User: The target is a protein-arginine-phosphatase from Bacillota.

Target sequence: MNILLVCTGNTCRSSMAEGIFKQMLIDSNVENINVSSAGLSAFQGDRANQKAIDVLKNQGIDISGHRARQLTGEMINSSDLILTMTDAHKMSILNYAPKSKGKVFTLKEYARITGGEESGNINLDIHDPYGREYSVYESVMSEIRYEIESIVNKMKQKNN

Starting binder: GNQNAPKKSDKELLKIAVKILKEVEAFQKKSKDEKKIDAFIDEKIKDYNDEDQETMRNMIYTFLQ

Predicted structure:
Amino acid sequence: MNILLVCTGNTCRSSMAEGIFKQMLIDSNVENINVSSAGLSAFQGDRANQKAIDVLKNQGIDISGHRARQLTGEMINSSDLILTMTDAHKMSILNYAPKSKGKVFTLKEYARITGGEESGNINLDIHDPYGREYSVYESVMSEIRYEIESIVNKMKQKNN
Amino acid sequence: GNQNAPKKSDKELLKIAVKILKEVEAFQKKSKDEKKIDAFIDEKIKDYNDEDQETMRNMIYTFLQ
């Protein structure tokens, strides 16, 4: 199963989400899941934001090797599931690639559905930490980790 | 499918797909046969237009993996 994580620049939210997801899959012995990330408006080859690197390093996760990728049609087509940080990101993908209908969700909505929660009038966005201090990056990282944990826990049940 | 049925928004389709997903999960307690699961899903979505059926099928299968 190929999972693609998407934000705007692929240097803050989606780079952290990729690192967290990969580490949880390893820690949980979940196999046959490939995780990658891209940005809607990325500068190809940019490093992850230093605060994103530092926040994850403090959690034992190394994303210093991350290089930003511009989202392509091939990435969308080859993905089985696309998880966006915001509803605006989701709508942008659906506008440019209408055939991706049915495999594009926000991270929060997918995680909540996987956890057995009803969809409702809930804020489905992971807020943008860009230009903010380290504590905002920690808050965003913790929010991302919480949602990914719900997804990985469901995957663990199916592997057993 | 019903080609004359009106198209639904992505939010409407997701709500419907989630309700069907809960029914599929309950059905999976009775049977793990993939062909029976596929037929169960197809029966639940048959009255929607072909594009909406494909969208909802794709949504449901991302959660069934």
């Amino acid at each position: 199963m190929n999972i693609l994580l998407v934000c705007t620049g692929n240097t803050c939210r989606s780079s952290m989400a990729e690192g967290i997801f990969k580490q949880m899959l390893i820690d949980s012995n979940v196999e046959n899941i490939n995780v990658s990330s891209a940005g809607l408006s990325a500068f190809q080859g940019d490093r992850a934001n230093q605060k994103a690197i530092d926040v994850l390093k403090n959690q034992g996760i190394d994303i210093s090797g991350h290089r930003a990728r511009q989202l392509t049609g091939e990435m969308i087509n080859s993905s089985d599931l696309i998880l966006t940080m915001t509803d605006a990101h989701k709508m942008s993908i659906l506008n440019y690639a209408p055939k991706s209908k049915g495999k594009v969700f926000t991270l929060k909505e997918y995680a909540r559905i996987t956890g057995g929660e009803e969809s409702g009038n809930i804020n489905l966005d992971i807020h943008d930490p860009y230009g903010r201090e380290y504590s905002v990056y920690e808050s965003v990282m913790s929010e991302i980790r919480y949602e990914i944990e719900s997804i990985v826990n469901k995957m663990k049940q199916k592997n057993n | 499918g019903n080609q004359n049925a009106p198209k639904k928004s992505d939010k409407e389709l997701l709500k419907i797909a989630v309700k069907i997903l809960k029914e599929v999960e309950a059905f999976q307690k009775k049977s793990k046969d993939e062909k029976k699961i596929d037929a169960f899903i197809d029966e639940k979505i048959k009255d929607y237009n072909d594009e909406d059926q494909e969208t909802m099928r794709n949504m449901i299968y991302t959660f069934l993996q």

All structures and binding outcomes here are computed predictions, not measurements.

The first trial makes D10E and L14H in helix 1 and F63Y in helix 3. Binder D10 forms a salt bridge with target K101, while L14 and F63 rest on target F105 and I113. What happens?

Model: Predicted binding is far weaker, with no reliable pose, so the start remains the incumbent. Histidine and tyrosine may bring unwelcome polarity to a hydrophobic patch.

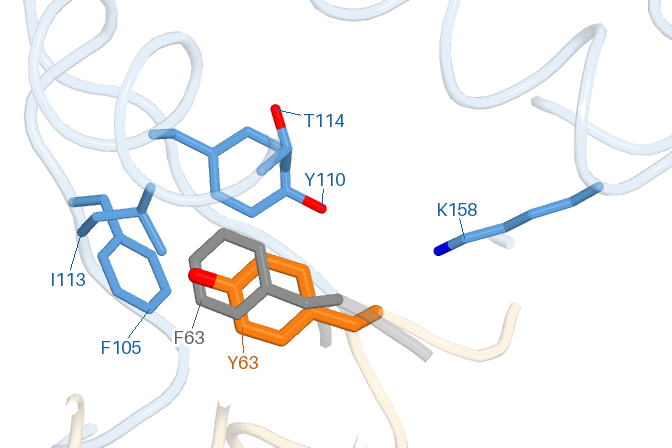
F63Y, old side chain gray and new orange, with target F105, Y110 and I113 in blue. Throughout, dashed lines are the polar contacts of just the one model drawn; the text goes by what most predictions agree on, which may be fewer bonds.

User: What about L21Y in helix 1, with F63L? L21 grazes target I113, and F63 covers target F105, Y110 and I113.

Model: This design is predicted to bind more tightly and becomes the incumbent. Y21 settles against target I113, and L63 keeps the phenylalanine's partners. Tyrosine's longer reach may help, though neither mutation is tested alone.

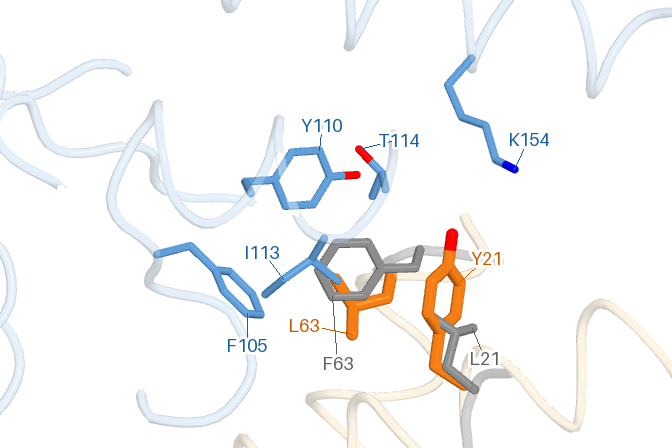
F63L and L21Y beside target F105, Y110 and I113.

User: Helix 3 takes N58H, T62S and L64V. N58 brushes target G102, T62 touches target K103 and F105, and L64's backbone hydrogen-bonds to target K158.

Model: The variant is far inferior by the score. H58 leans on target G102 and V64 keeps its bond, but S62 loses target K103. Threonine's methyl group may supply useful packing.

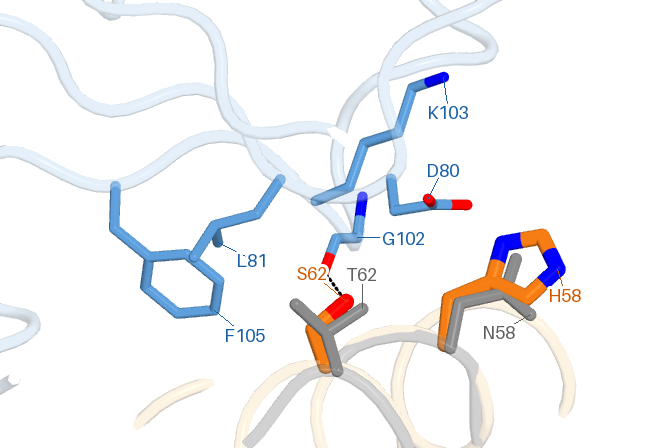
T62S and N58H near target G102, K103 and F105.

User: And K7Y with Y21L? Loop residue K7 lies near the like charge of target K101, and Y21 contacts target I113.

Model: The pair is predicted to impair binding. The pose shifts, Y7 finds no steady partner, and L21 only skims target K158. Losing the ring's packing probably outweighs any relief from repulsion.

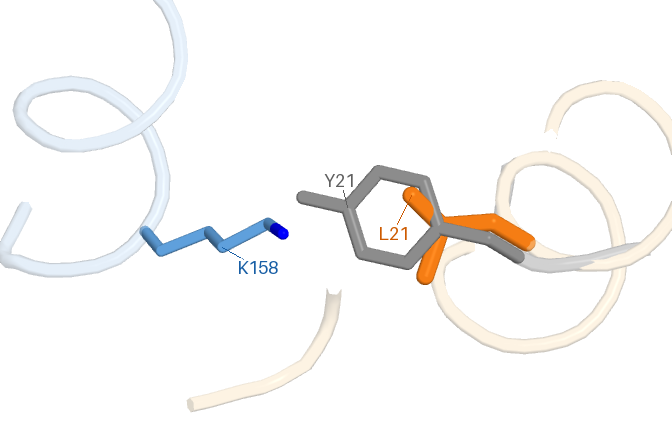
Y21L and target K158, with the old binder overlaid on the new pose.

User: How do V18Y and L64D fare? V18, in helix 1, sits against target I113, and L64 bonds to target K158.

Model: Predicted binding is weaker. D64 keeps the backbone bond and Y18 reaches target T114, but the binder shifts and its Y21 leaves target I113. A ring seems too bulky at position 18.

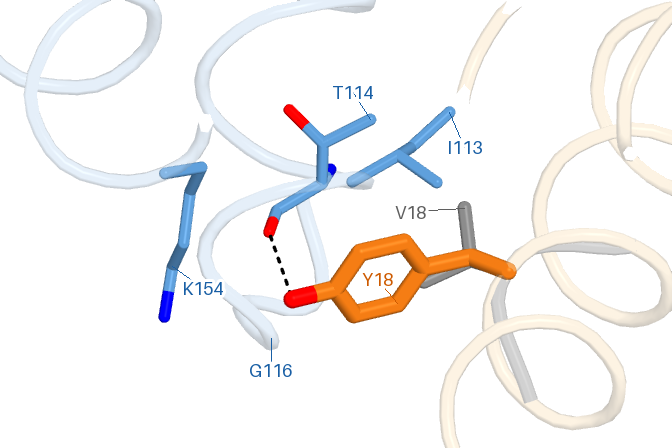
V18Y near target I113 and T114, with the old binder overlaid on the new pose.

User: Next are D10V, E51Q and L63E. D10 pairs with target K101, which E51 in helix 3 grazes, and L63 covers the hydrophobic patch.

Model: The design is predicted to bind far more weakly and has no dependable pose. Burying glutamate in that patch is probably costly, and valine cannot form a salt bridge.

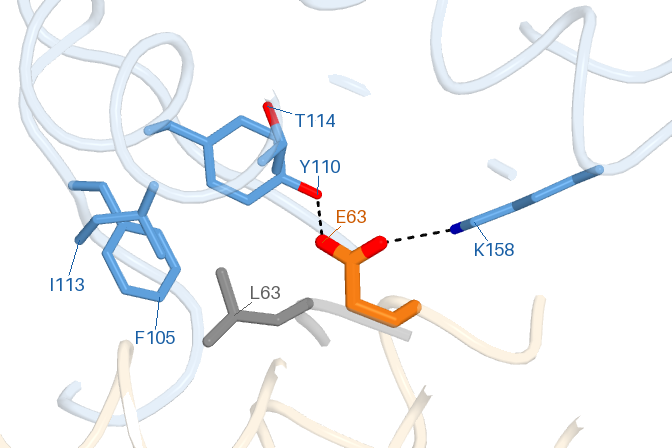
L63E with target F105, Y110 and I113.

User: What of V18A, I20V and N58A? V18 contacts target I113, I20 in helix 1 has no steady partner, and N58 brushes target G102.

Model: Superior by the score, this becomes the incumbent. A18 still touches target I113, and binder L14 regains that contact; V20 and A58 add none. A smaller residue at 18 may let helix 1 seat better.

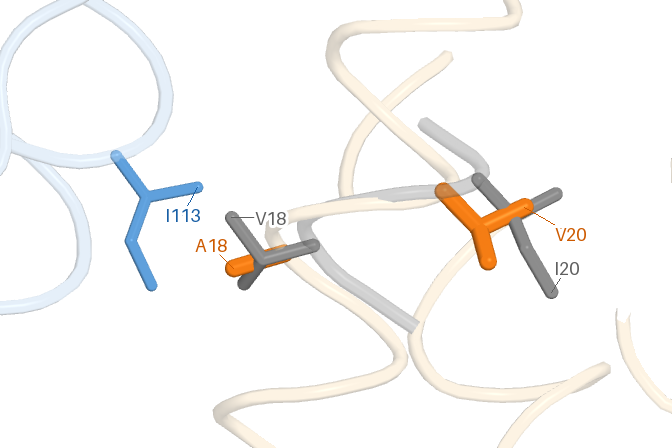
V18A and I20V with target I113.

User: Now come Y21S and, in helix 3, T55R and M59L. Y21 lies against target I113 and T114, T55 against target K101, and M59 against target G102.

Model: Predicted binding is much weaker, and no trustworthy pose emerges. Serine probably forfeits the ring's packing, while arginine may repel target K101.

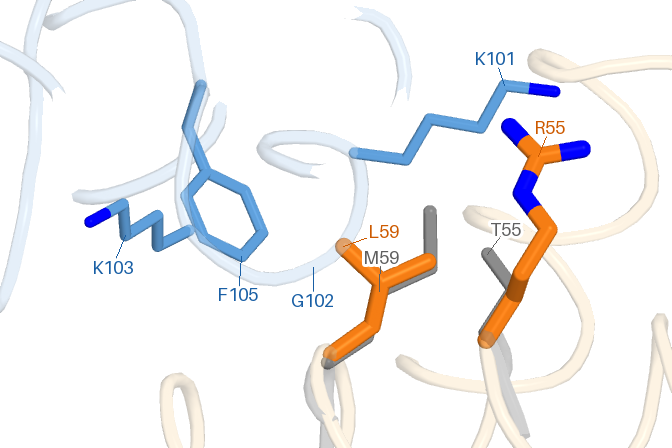
M59L and T55R near target K101 and G102, with the variant overlaid on the earlier pose.

User: Consider D10E, I37V, T55I and Q65L. D10 and T55 contact target K101, I37 in helix 2 has no steady partner, and terminal Q65 touches target M1 and K158.

Model: Together they are predicted to improve binding, giving a new incumbent. E10 switches to a salt bridge with target K90 and lies against target M91 and L94. I55 keeps target K101, L65 meets target M1 and D80, and V37 stays uninvolved. Glutamate's extra length plausibly opens the new site, though the other mutations may contribute.

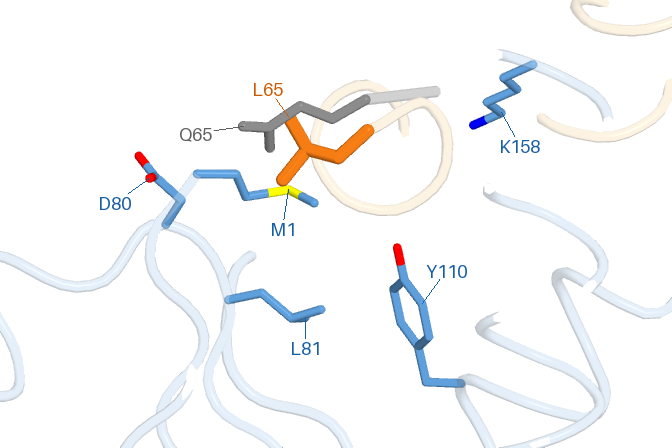
Q65L beside target M1, D80 and K158.

User: What follows from E10D, L14F, K22T and T62S? E10 pairs with target K90, L14 touches target F105, E109 and I113, K22 in helix 1 skims target I113, and T62 contacts target L81, K103 and F105.

Model: The result is inferior by the score. D10 returns to target K101, F14 keeps the same partners, T22 has none, and S62 loses target L81 and K103. Shortening residues 10 and 62 is the likely cost.

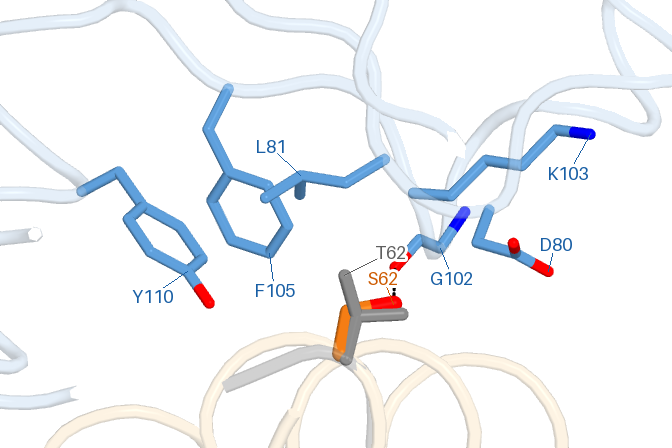
T62S among target L81, K103 and F105.

User: And E25L, Q28M and Y48H? In helix 1, E25 forms a salt bridge with target K154, while nearby Q28 and loop residue Y48 lack steady target contacts.

Model: Predicted binding is about the same, so the incumbent stays. L25 only grazes target K154 and the others remain uninvolved, suggesting that the bridge is dispensable.

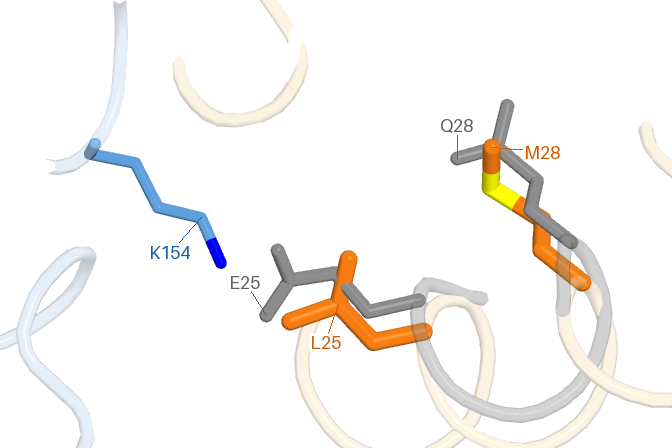
E25L and Q28M with target K154.

User: How about Y21V and L63F? Y21 rests on target I113 and T114, and L63 on target F105, Y110 and I113.

Model: They are predicted to impair binding severely. F63 covers the same patch, but V21 loses contact, and binder T62 loses its hydrogen bond to target G102. Valine is probably too short, and phenylalanine may displace helix 3.

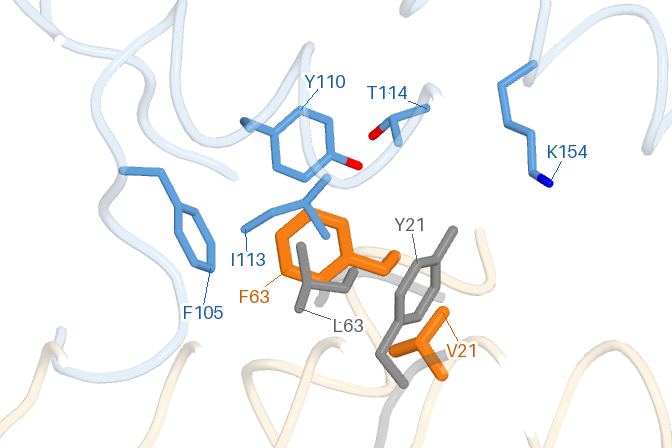
L63F and Y21V near target F105, Y110, I113 and T114.

User: Take E10D, A18G, Y21A and M59D. E10 pairs with target K90, A18 and Y21 touch target I113, and M59 meets target G102.

Model: This variant is far inferior by the score, with no reliable pose. Trimming three helix 1 side chains probably removes packing, glycine may loosen the helix, and D59 may bury a charge.

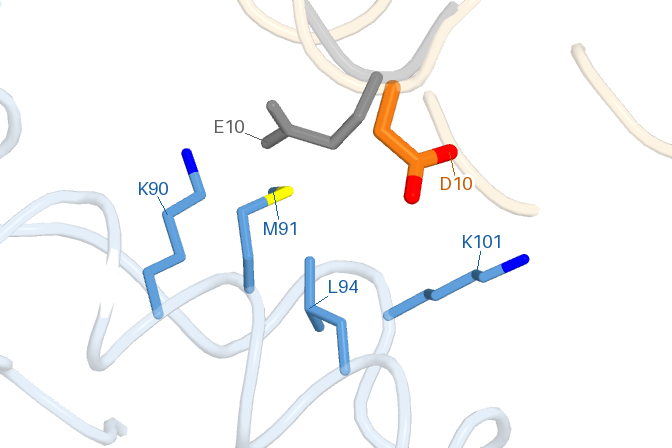
E10D near target K90 and K101, with the variant overlaid on the earlier pose.

User: What about E12Q, E25L and Y61K? Only E25 has a steady partner, target K154; E12 sits in helix 1 and Y61 in helix 3.

Model: The designs are roughly level by the score, and the incumbent remains. Q12 and K61 stay uninvolved and L25 brushes target K154, so the bridge again seems to matter little.

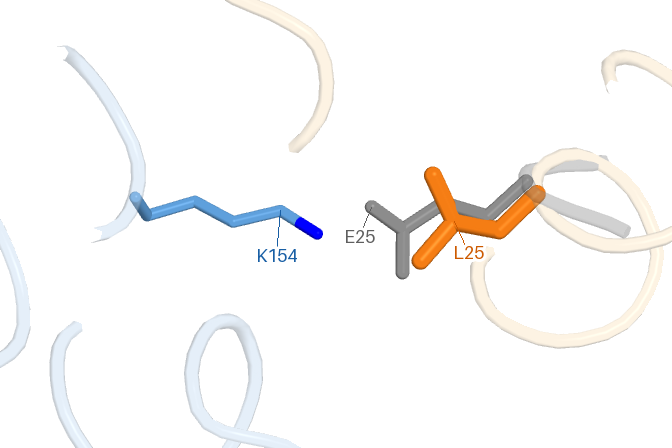
E25L beside target K154.

User: Then Q3D in the opening loop and K15A in helix 1, where neither residue steadily touches the target?

Model: Predicted binding is essentially unchanged, and neither is kept. The replacements make no steady contact either, which probably explains it.

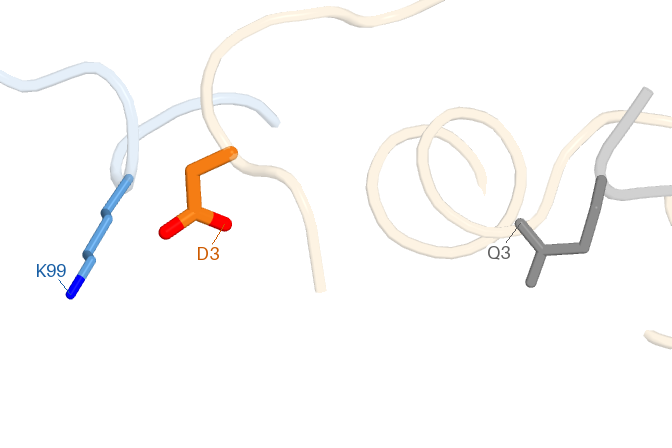
Q3D and target K99, with the old binder overlaid on the new pose.

User: Next come E25D, I55G, L63F and L64F. The old residues meet, respectively, the target's K154, K101, hydrophobic patch and K158.

Model: The design is predicted to bind much more weakly. Without a dependable pose, contacts cannot explain why, but glycine may destabilize helix 3, and F63 again accompanies a loss.

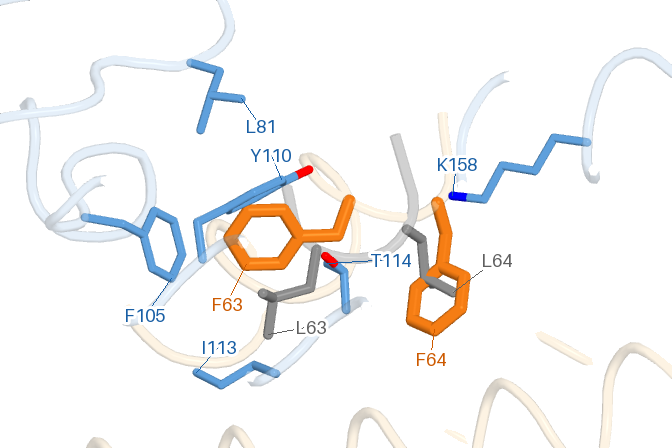
L63F and L64F near target F105, Y110 and K158, with the variant overlaid on the earlier pose.

User: How do Y21L and L65Q fare? Y21 contacts target I113 and T114, and L65 contacts target M1 and D80.

Model: Predicted binding is weaker. L21 merely skims target I113, while Q65 keeps target M1 and trades D80 for a backbone bond to K158. Reduced packing at either position could be responsible.

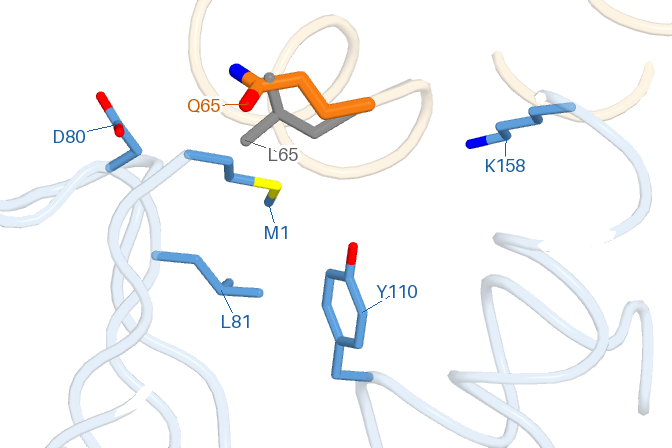
L65Q with target M1, D80 and K158.

User: And L63R with L65D? L63 covers target F105, Y110 and I113, and L65 lies against target M1 and D80.

Model: These mutations are predicted to impair binding greatly, leaving no credible pose. Arginine probably suits the hydrophobic patch poorly, and aspartate may repel target D80.

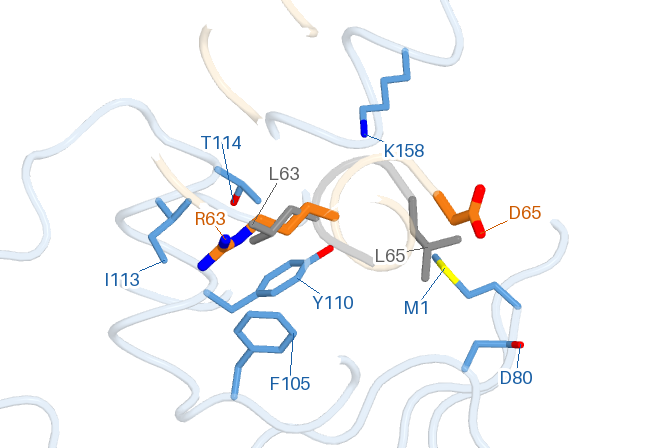
L63R and L65D near target D80, F105 and Y110, with the variant overlaid on the earlier pose.

User: Which design is best overall, and what does this target want?

Model: The incumbent from the ninth trial is best: GNQNAPKKSEKELLKIAAKVYKEVEAFQKKSKDEKKVDAFIDEKIKDYNDEDQEIMRAMIYTLLL

It carries D10E, V18A, I20V, L21Y, I37V, T55I, N58A, F63L and Q65L. Its predicted binding is far stronger than the start's, with a confidently modelled interface.

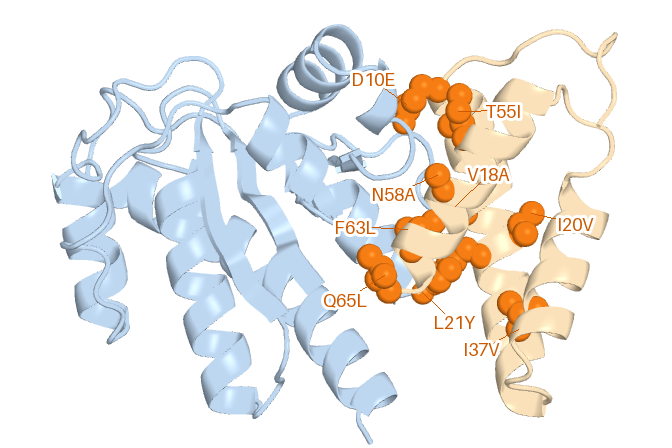
The final complex, target pale blue and binder pale orange, with side chains that differ from the start as orange spheres.

The predictions favor covering target F105, Y110 and I113 with uncharged side chains from helices 1 and 3: leucines at 14 and 63, a small alanine at 18, and a tyrosine at 21 that also reaches target T114. They favor threonine at 62, which combines packing with a hydrogen bond to the target's G102 backbone, and glutamate at 10, long enough to reach target K90. Nonpolar binder residues I55, A58 and M59 line target K101 and G102, while L65 meets target M1 and D80. Binder E25's salt bridge appears optional.

Because the mutations come in groups, these preferences are inferences. The predictions argue against charge at 63, a bulky ring at 18, serine at 62, glycine in the contacting helices, and smaller residues in place of Y21.